Mutating an antibody Fv against a VRR-NUC domain protein

The starting design was an antibody Fv set against a mostly helical, lysine-rich face of a VRR-NUC domain-containing protein from Bacilli. All structures and binding effects here were computed, so experiments might show something different.

Target: MAGPEKKVENQIKRYLDKLGAYYLKVHGSAFQPAGTPDILACVNGRFVAIEVKRANGGVVSELQKAKLKHIKNSGGVAIVARSVEDVSKMLKYENVV

Starting design: VH: EVQLLESGGGLVQPGGSLRLSCAASGFTFSKSNMSWVRQAPGKGLEWVSAIRANGDDTYYADSVKGRFTISRDNSKNTLYLQMNSLRAEDTAVYYCAKQYRQYLYWGQGTLVTVSS VL: DIQMTQSPSSLSASVGDRVTITCRASQSEFISVNWYQQKPGKAPKLLIYADSKLASGVPSRFSGSGSGTDFTLTISSLQPEDFATYYCQQYDYKHGFTFGQGTKVEIK

Predicted starting complex, target first:
């Protein structure tokens, strides 16, 4: 049985699939910067980065905040998502969908 | 260049109604979220309401919920604010604002005075 | 809701002075701040976006910085046309735009 954060992640992936988005799941490795968001996506031509947390709780580290802020300041959409609704509402508000 | 021109301000009694308009030009209006922001005399800026580009979602500050209605007509490049049940504390300059990412482009403002 | 607290609420300065205005956000999520200048009887004008980027046509004596919840607008050498009220602003898609209460910069 997948943990709470992974359950949220799978719901988000299904939603991105429904939108026809290209995305990749980022796994930690020595070849990528620390704090990289969990999901990087292209949604209707827009760069979207999603940090996934369990529905109730989960802390966004200072390094994760810094990466999300950099993406936001560069014109991308940066999301801390505790549900698929967090993703869908942000994409709607940003006129991505 | 972005141009936003508000109109419809004036003097109105408490409990009255007023409709503000904002004529937009210099950008693709139908692709932009729009907001109203107000400023009471001698006071700071207060966000009032926002509407999505296609008009399907609207947002309101708690101070105006149930009394104000934001709308847009994308065929006329015009943003509206219907203000009902006006109170003295609604007295302000009302700015039409175009959202770009996380910041705003502003119109010139129109003064609304709610007084007996 | 995210609250933006500016400091000071007003200051007096002379032409040529270095002026620093700060803005603190009430929450610790990732926050970017924009700065507006407003002169009496005029609409606010964008000065700085994304913490530190100058808007088109804004003189290089204006600069911005920010980290965490603390953000700063600096005017390196105050000019006569810089006497105005300055507002910080952040954007939250759930709650709309949130403004600081403003900092009035007056001539000494």

Residues are numbered sequentially along each chain, not by an antibody scheme. Light-chain CDR1 and CDR2 lay along the target helix running from Lys65 to Asn73. The heavy-chain loops and light-chain CDR3 gathered around target Lys92 and Tyr93. Each new design was built on and compared with the best so far, the working design.

1. For the heavy-chain Q102S variant, predicted affinity held steady. Gln102 in CDR3 had rested against target Lys72, while the shorter serine made no lasting contact. That packing apparently contributed little, and the starting design stayed in place.

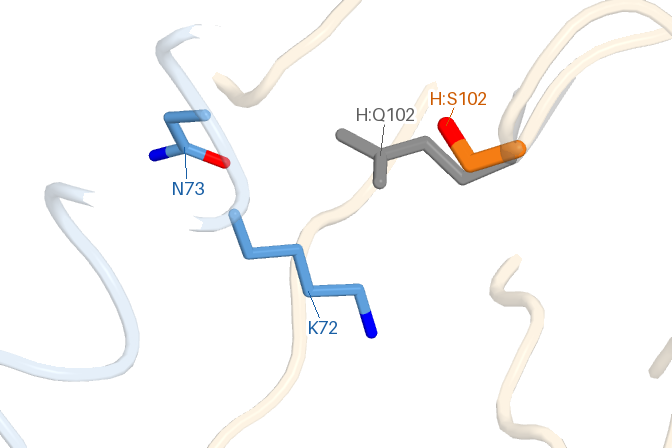
Heavy-chain Q102S near target Lys72 and Asn73, with the old side chain gray, the new one orange and target residues blue. Throughout, dashed lines are the polar contacts of just the one model drawn; the text counts only contacts that most of the models share.

2. Light-chain S28N seemed to help binding in the model. This CDR1 position kept its backbone hydrogen bond to target Lys65, and asparagine added one to target Glu62. The longer amide probably reached a partner that serine could not. S28N entered the working design.

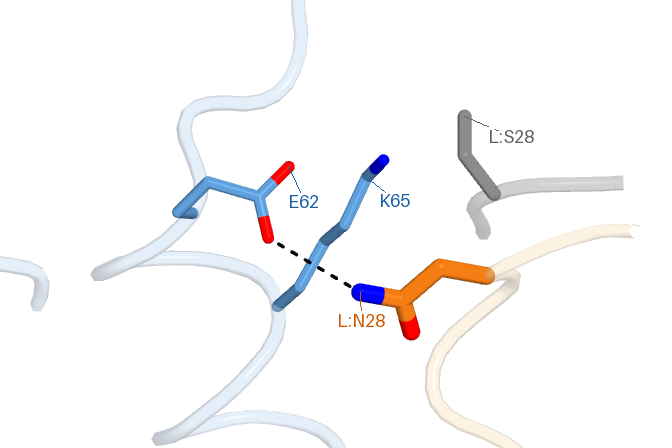
Light-chain S28N beside target Glu62 and Lys65.

3. With light-chain D51L, predicted affinity was severely compromised. Asp51 in CDR2 had formed a salt bridge with target Lys69 and a hydrogen bond with Asn73. Leucine can make neither, which likely explains why the Fv could no longer be placed reliably. Asp51 stayed.

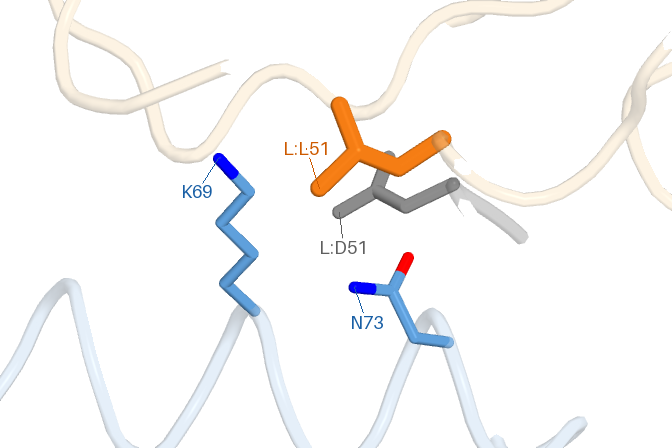
Light-chain D51L with target Lys69 and Asn73.

4. The predicted outcome of heavy-chain N33W was essentially no change. Asn33 in CDR1 had hydrogen-bonded to target Asn95 and the Tyr93 backbone. Tryptophan instead lay against target Lys92, Tyr93 and Asn95 and bonded to the Lys92 backbone, while heavy-chain Arg52 lost its own bond there. Gains and losses seemed to cancel, and the mutation was not kept.

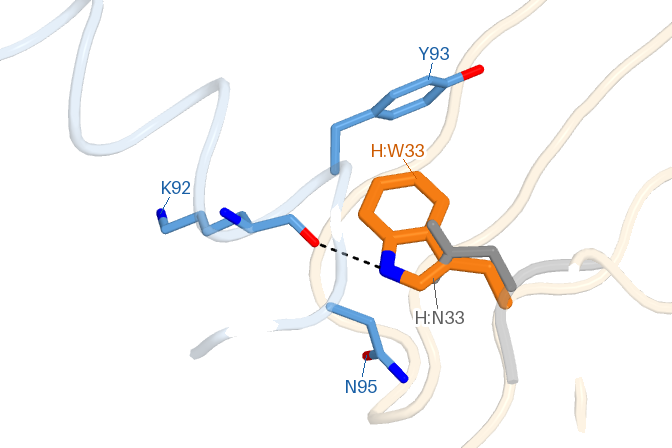
Heavy-chain N33W among target Lys92, Tyr93 and Asn95.

5. For heavy-chain R101I with light-chain D51Y, predicted affinity declined steeply. Arg101 in CDR3 had touched target Gly75 and Arg46, despite sharing the latter's charge, and Asp51 had held target Lys69 and Asn73. No dependable pose emerged, and both mutations were dropped. Given design 3, losing the aspartate might have been enough, so this said little about isoleucine.

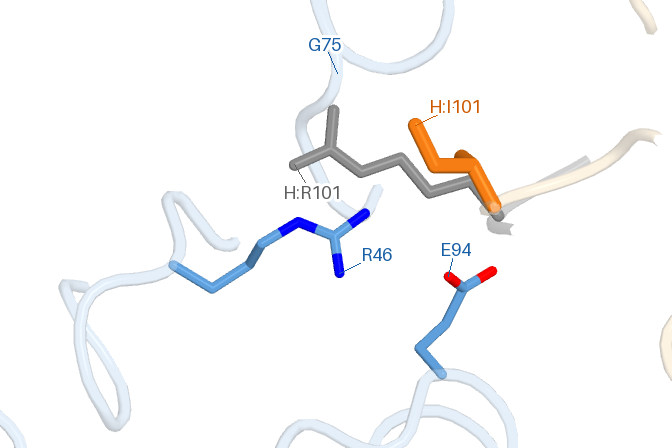
Heavy-chain R101I laid onto the earlier design's pose, near target Arg46, Gly75 and Glu94.

6. Light-chain F30D appeared to hurt modelled binding badly. Phe30 in CDR1 had nestled among target Leu68, Ala78, Val80, Lys65, Lys69 and Lys72, whereas the variant had no convincing pose. Those lysines might seem to invite an acid, but their hydrocarbon stems probably help line a greasy pocket, a poor home for a small charged group. Phe30 was retained.

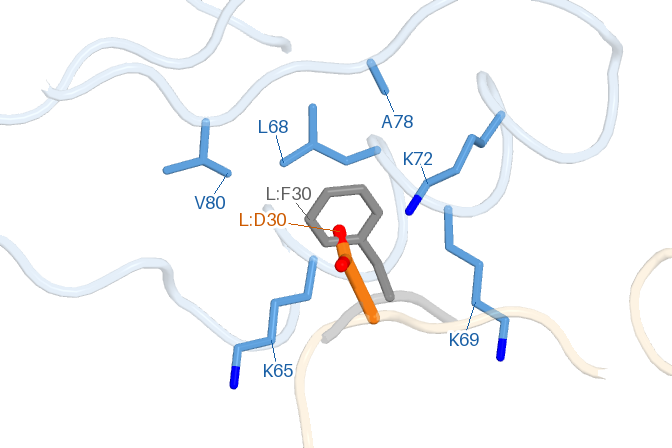
Light-chain F30D with target Lys65, Leu68, Lys69, Lys72, Ala78 and Val80.

7. With heavy-chain R52W and R101K together, predicted affinity was about unaltered. Arg52 in CDR2 had leaned on target Lys92 and hydrogen-bonded to the Lys92 and Val97 backbones. Tryptophan traded these for packing on target Tyr93, which heavy-chain Tyr59 and light-chain Tyr91 stopped packing against. Lys101 still touched target Arg46, leaving like charges together. This looked like a reshuffle of contacts, and neither mutation was kept.

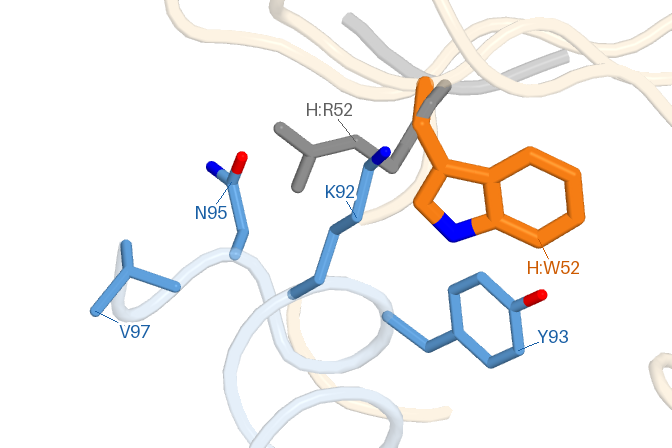
Heavy-chain R52W near target Lys92, Tyr93, Asn95 and Val97.

8. The outcome of light-chain S32T plus Y93R was a predicted loss. In CDR1, threonine preserved serine's hydrogen bond to target Asn73 but not its contact with Lys72. In CDR3, light-chain Tyr93 had packed against target Met90 and Tyr93, and arginine kept only Met90. Losing the ring was a plausible cause, though the mutations were not separated. Both were discarded.

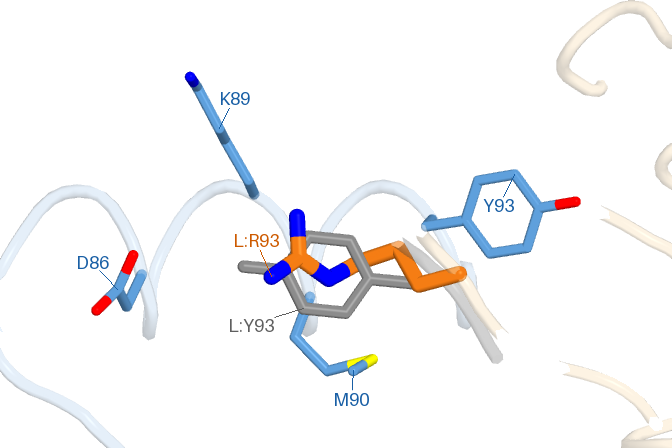
Light-chain Y93R near target Asp86, Lys89, Met90 and Tyr93.

9. For light-chain F30W with Y93S, predicted affinity declined. Tryptophan stayed in the Phe30 pocket but lost target Lys72 and Ala78, perhaps being too bulky to seat the same way. Serine still touched target Met90 and Tyr93, though with less surface to offer than a ring. Either could have been responsible, and neither was kept.

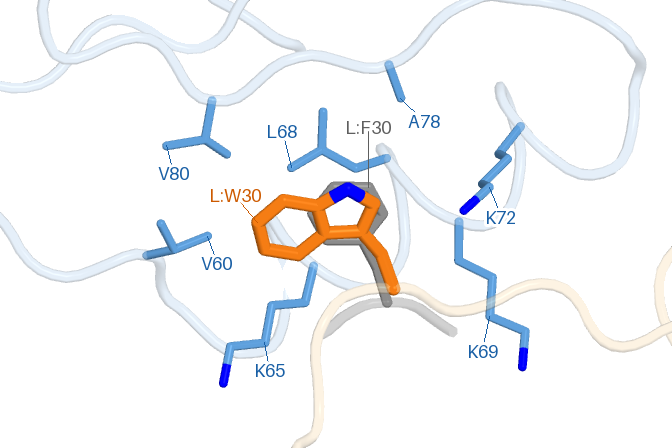
Light-chain F30W with target Lys65, Leu68, Lys69, Lys72, Ala78 and Val80.

10. Heavy-chain Q102S combined with light-chain Y91Q seemed to help predicted binding. Ser102 again gave up target Lys72. In light-chain CDR3, Tyr91 had packed on target Tyr93 and made a backbone hydrogen bond to Lys72, whereas glutamine hydrogen-bonded to target Tyr93. Nearby, light-chain Asp92 gained a salt bridge to target Lys72 and light-chain Phe97 met target Tyr93, although Phe30 lost its Lys72 contact. Q102S had been neutral in design 1, which pointed to Y91Q, but that mutation was never tried alone. Both joined the working design.

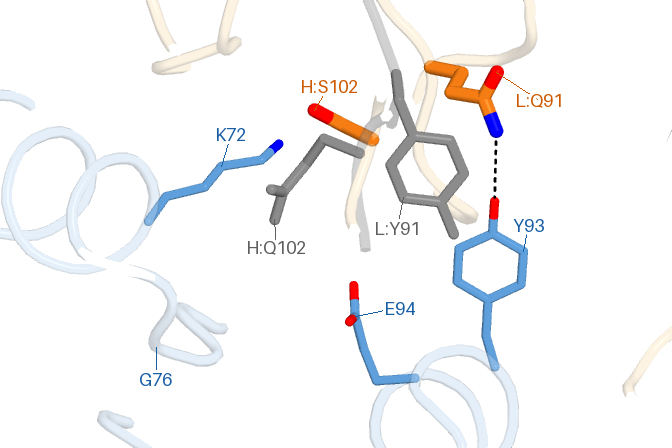
Light-chain Y91Q and heavy-chain Q102S around target Lys72, Tyr93 and Glu94.

11. Light-chain A50S left predicted affinity much as it was. Both residues at this CDR2 position simply rested against target Asn73, and the added hydroxyl found no hydrogen bond to the target. Ala50 stayed.

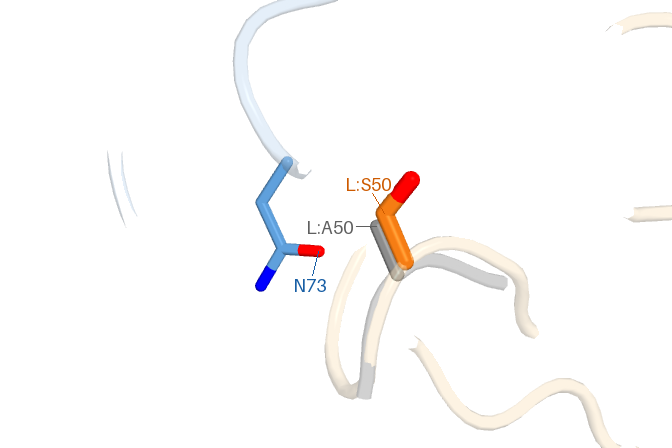
Light-chain A50S next to target Asn73.

12. For light-chain N28Y and Q91M together, the modelled outcome was weaker engagement. Tyr28 lay against target Lys65 without asparagine's hydrogen bonds to Glu62 and Lys65. Met91 exchanged the hydrogen bond to target Tyr93 for packing and a backbone bond to Lys72, much as the original tyrosine had behaved. Heavy-chain Gln99 and light-chain Phe97 also let go of target Tyr93. Amides seemed to suit these sites better, though the cost could not be split between them, and the working design kept both amides.

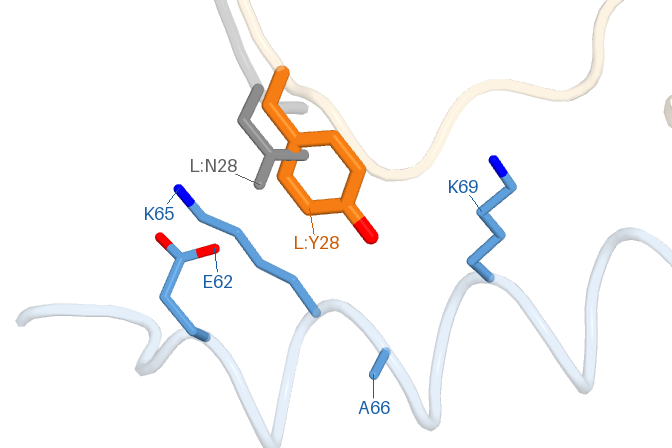
Light-chain N28Y near target Glu62, Lys65, Ala66 and Lys69.

13. For light-chain F30G with I31P, predicted affinity fell sharply. Phe30 had filled its pocket, and the Ile31 backbone had hydrogen-bonded to target Lys69. Glycine would leave the pocket empty, while proline restricts the backbone and could reshape CDR1. Either might explain the lack of a trustworthy pose, and both were rejected.

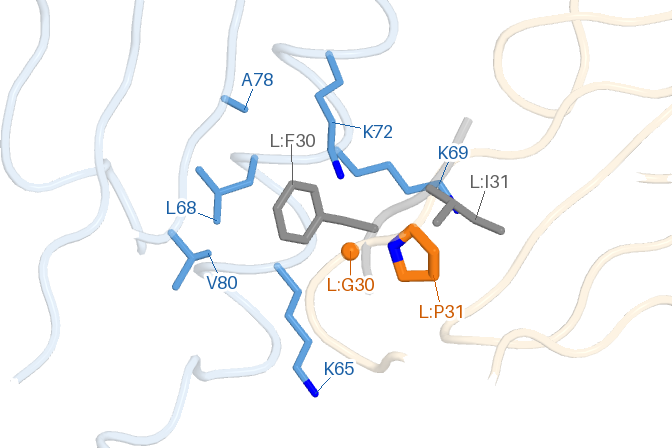
Light-chain F30G and I31P facing target Lys65, Leu68, Lys69, Ala78 and Val80.

14. Heavy-chain R52F looked helpful for predicted binding. Arginine's bonds to the target Lys92 and Val97 backbones gave way to a ring packed against Lys89, Lys92 and Tyr93. Target Lys89 also gained a salt bridge from heavy-chain Asp57 and a hydrogen bond from heavy-chain Tyr59. The heavy-chain Lys31 backbone replaced Asn33 in bonding to target Asn95. Removing a positive charge beside lysines may have helped, but tryptophan did that too in design 7, alongside R101K, without a gain, so ring fit probably mattered. R52F was carried forward.

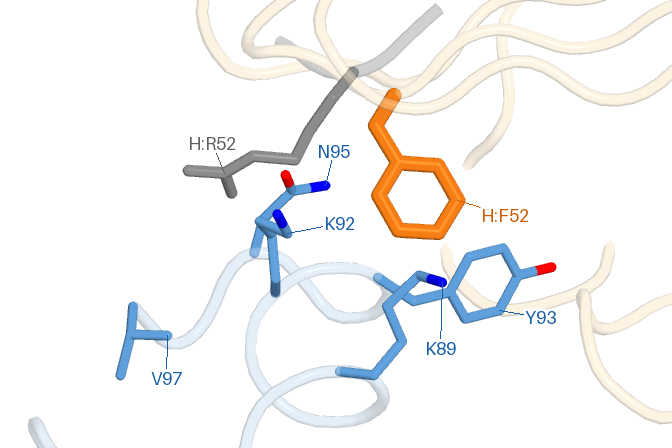
Heavy-chain R52F among target Lys89, Lys92, Tyr93, Asn95 and Val97.

15. With heavy-chain A53R and light-chain Y93S, predicted affinity was heavily compromised. Ala53 in CDR2 had only grazed target Asn95, while arginine bonded to its backbone and touched Val97. However, target Lys89 lost its packing with light-chain residue 93 and heavy-chain Phe52, plus its salt bridge to heavy-chain Asp57. Those losses may have outweighed the new contacts, though neither mutation was isolated. Both were dropped.

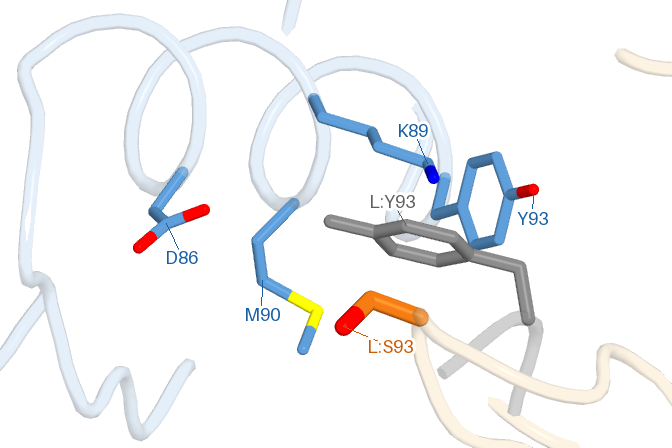
Light-chain Y93S near target Asp86, Lys89, Met90 and Tyr93.

The best overall was design 14, carrying heavy-chain R52F and Q102S with light-chain S28N and Y91Q. It had a confidently modelled interface and was predicted to bind far better than the start.

Final design: VH: EVQLLESGGGLVQPGGSLRLSCAASGFTFSKSNMSWVRQAPGKGLEWVSAIFANGDDTYYADSVKGRFTISRDNSKNTLYLQMNSLRAEDTAVYYCAKQYRSYLYWGQGTLVTVSS VL: DIQMTQSPSSLSASVGDRVTITCRASQNEFISVNWYQQKPGKAPKLLIYADSKLASGVPSRFSGSGSGTDFTLTISSLQPEDFATYYCQQQDYKHGFTFGQGTKVEIK

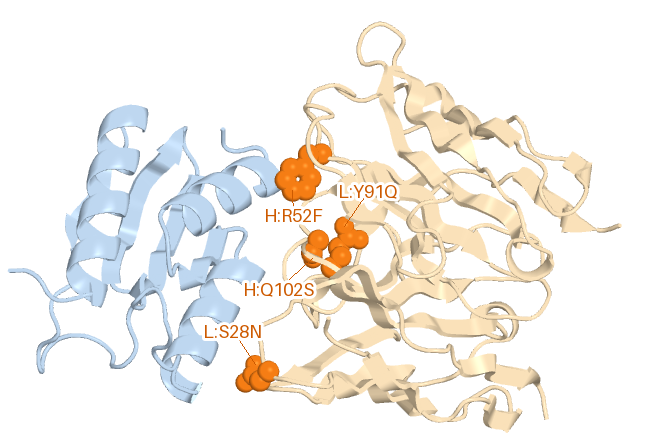
The whole final complex, with the target pale blue, the binder pale orange and side chains that differ from the start as orange spheres.

On the light chain, the predictions favored phenylalanine at 30 for the pocket around target Leu68, Ala78 and Val80, and aspartate at 51 for target Lys69 and Asn73. They also favored asparagine at 28 reaching target Glu62 and, less certainly, tyrosine at 93 against target Lys89, Met90 and Tyr93. Glutamine at 91 came with a salt bridge from light-chain Asp92 to target Lys72, although its own hydrogen bond was absent from the final model.

On the heavy chain, they favored phenylalanine at 52 against target Lys89, Lys92 and Tyr93, with Asp57 pairing with both lysines. Heavy-chain 33 and 102 and light-chain 50 tolerated the substitutions tried. The models argued most strongly against removing the light-chain Phe30 ring or the Asp51 charge, and every design that replaced light-chain Tyr93 also fared worse, though always alongside another mutation.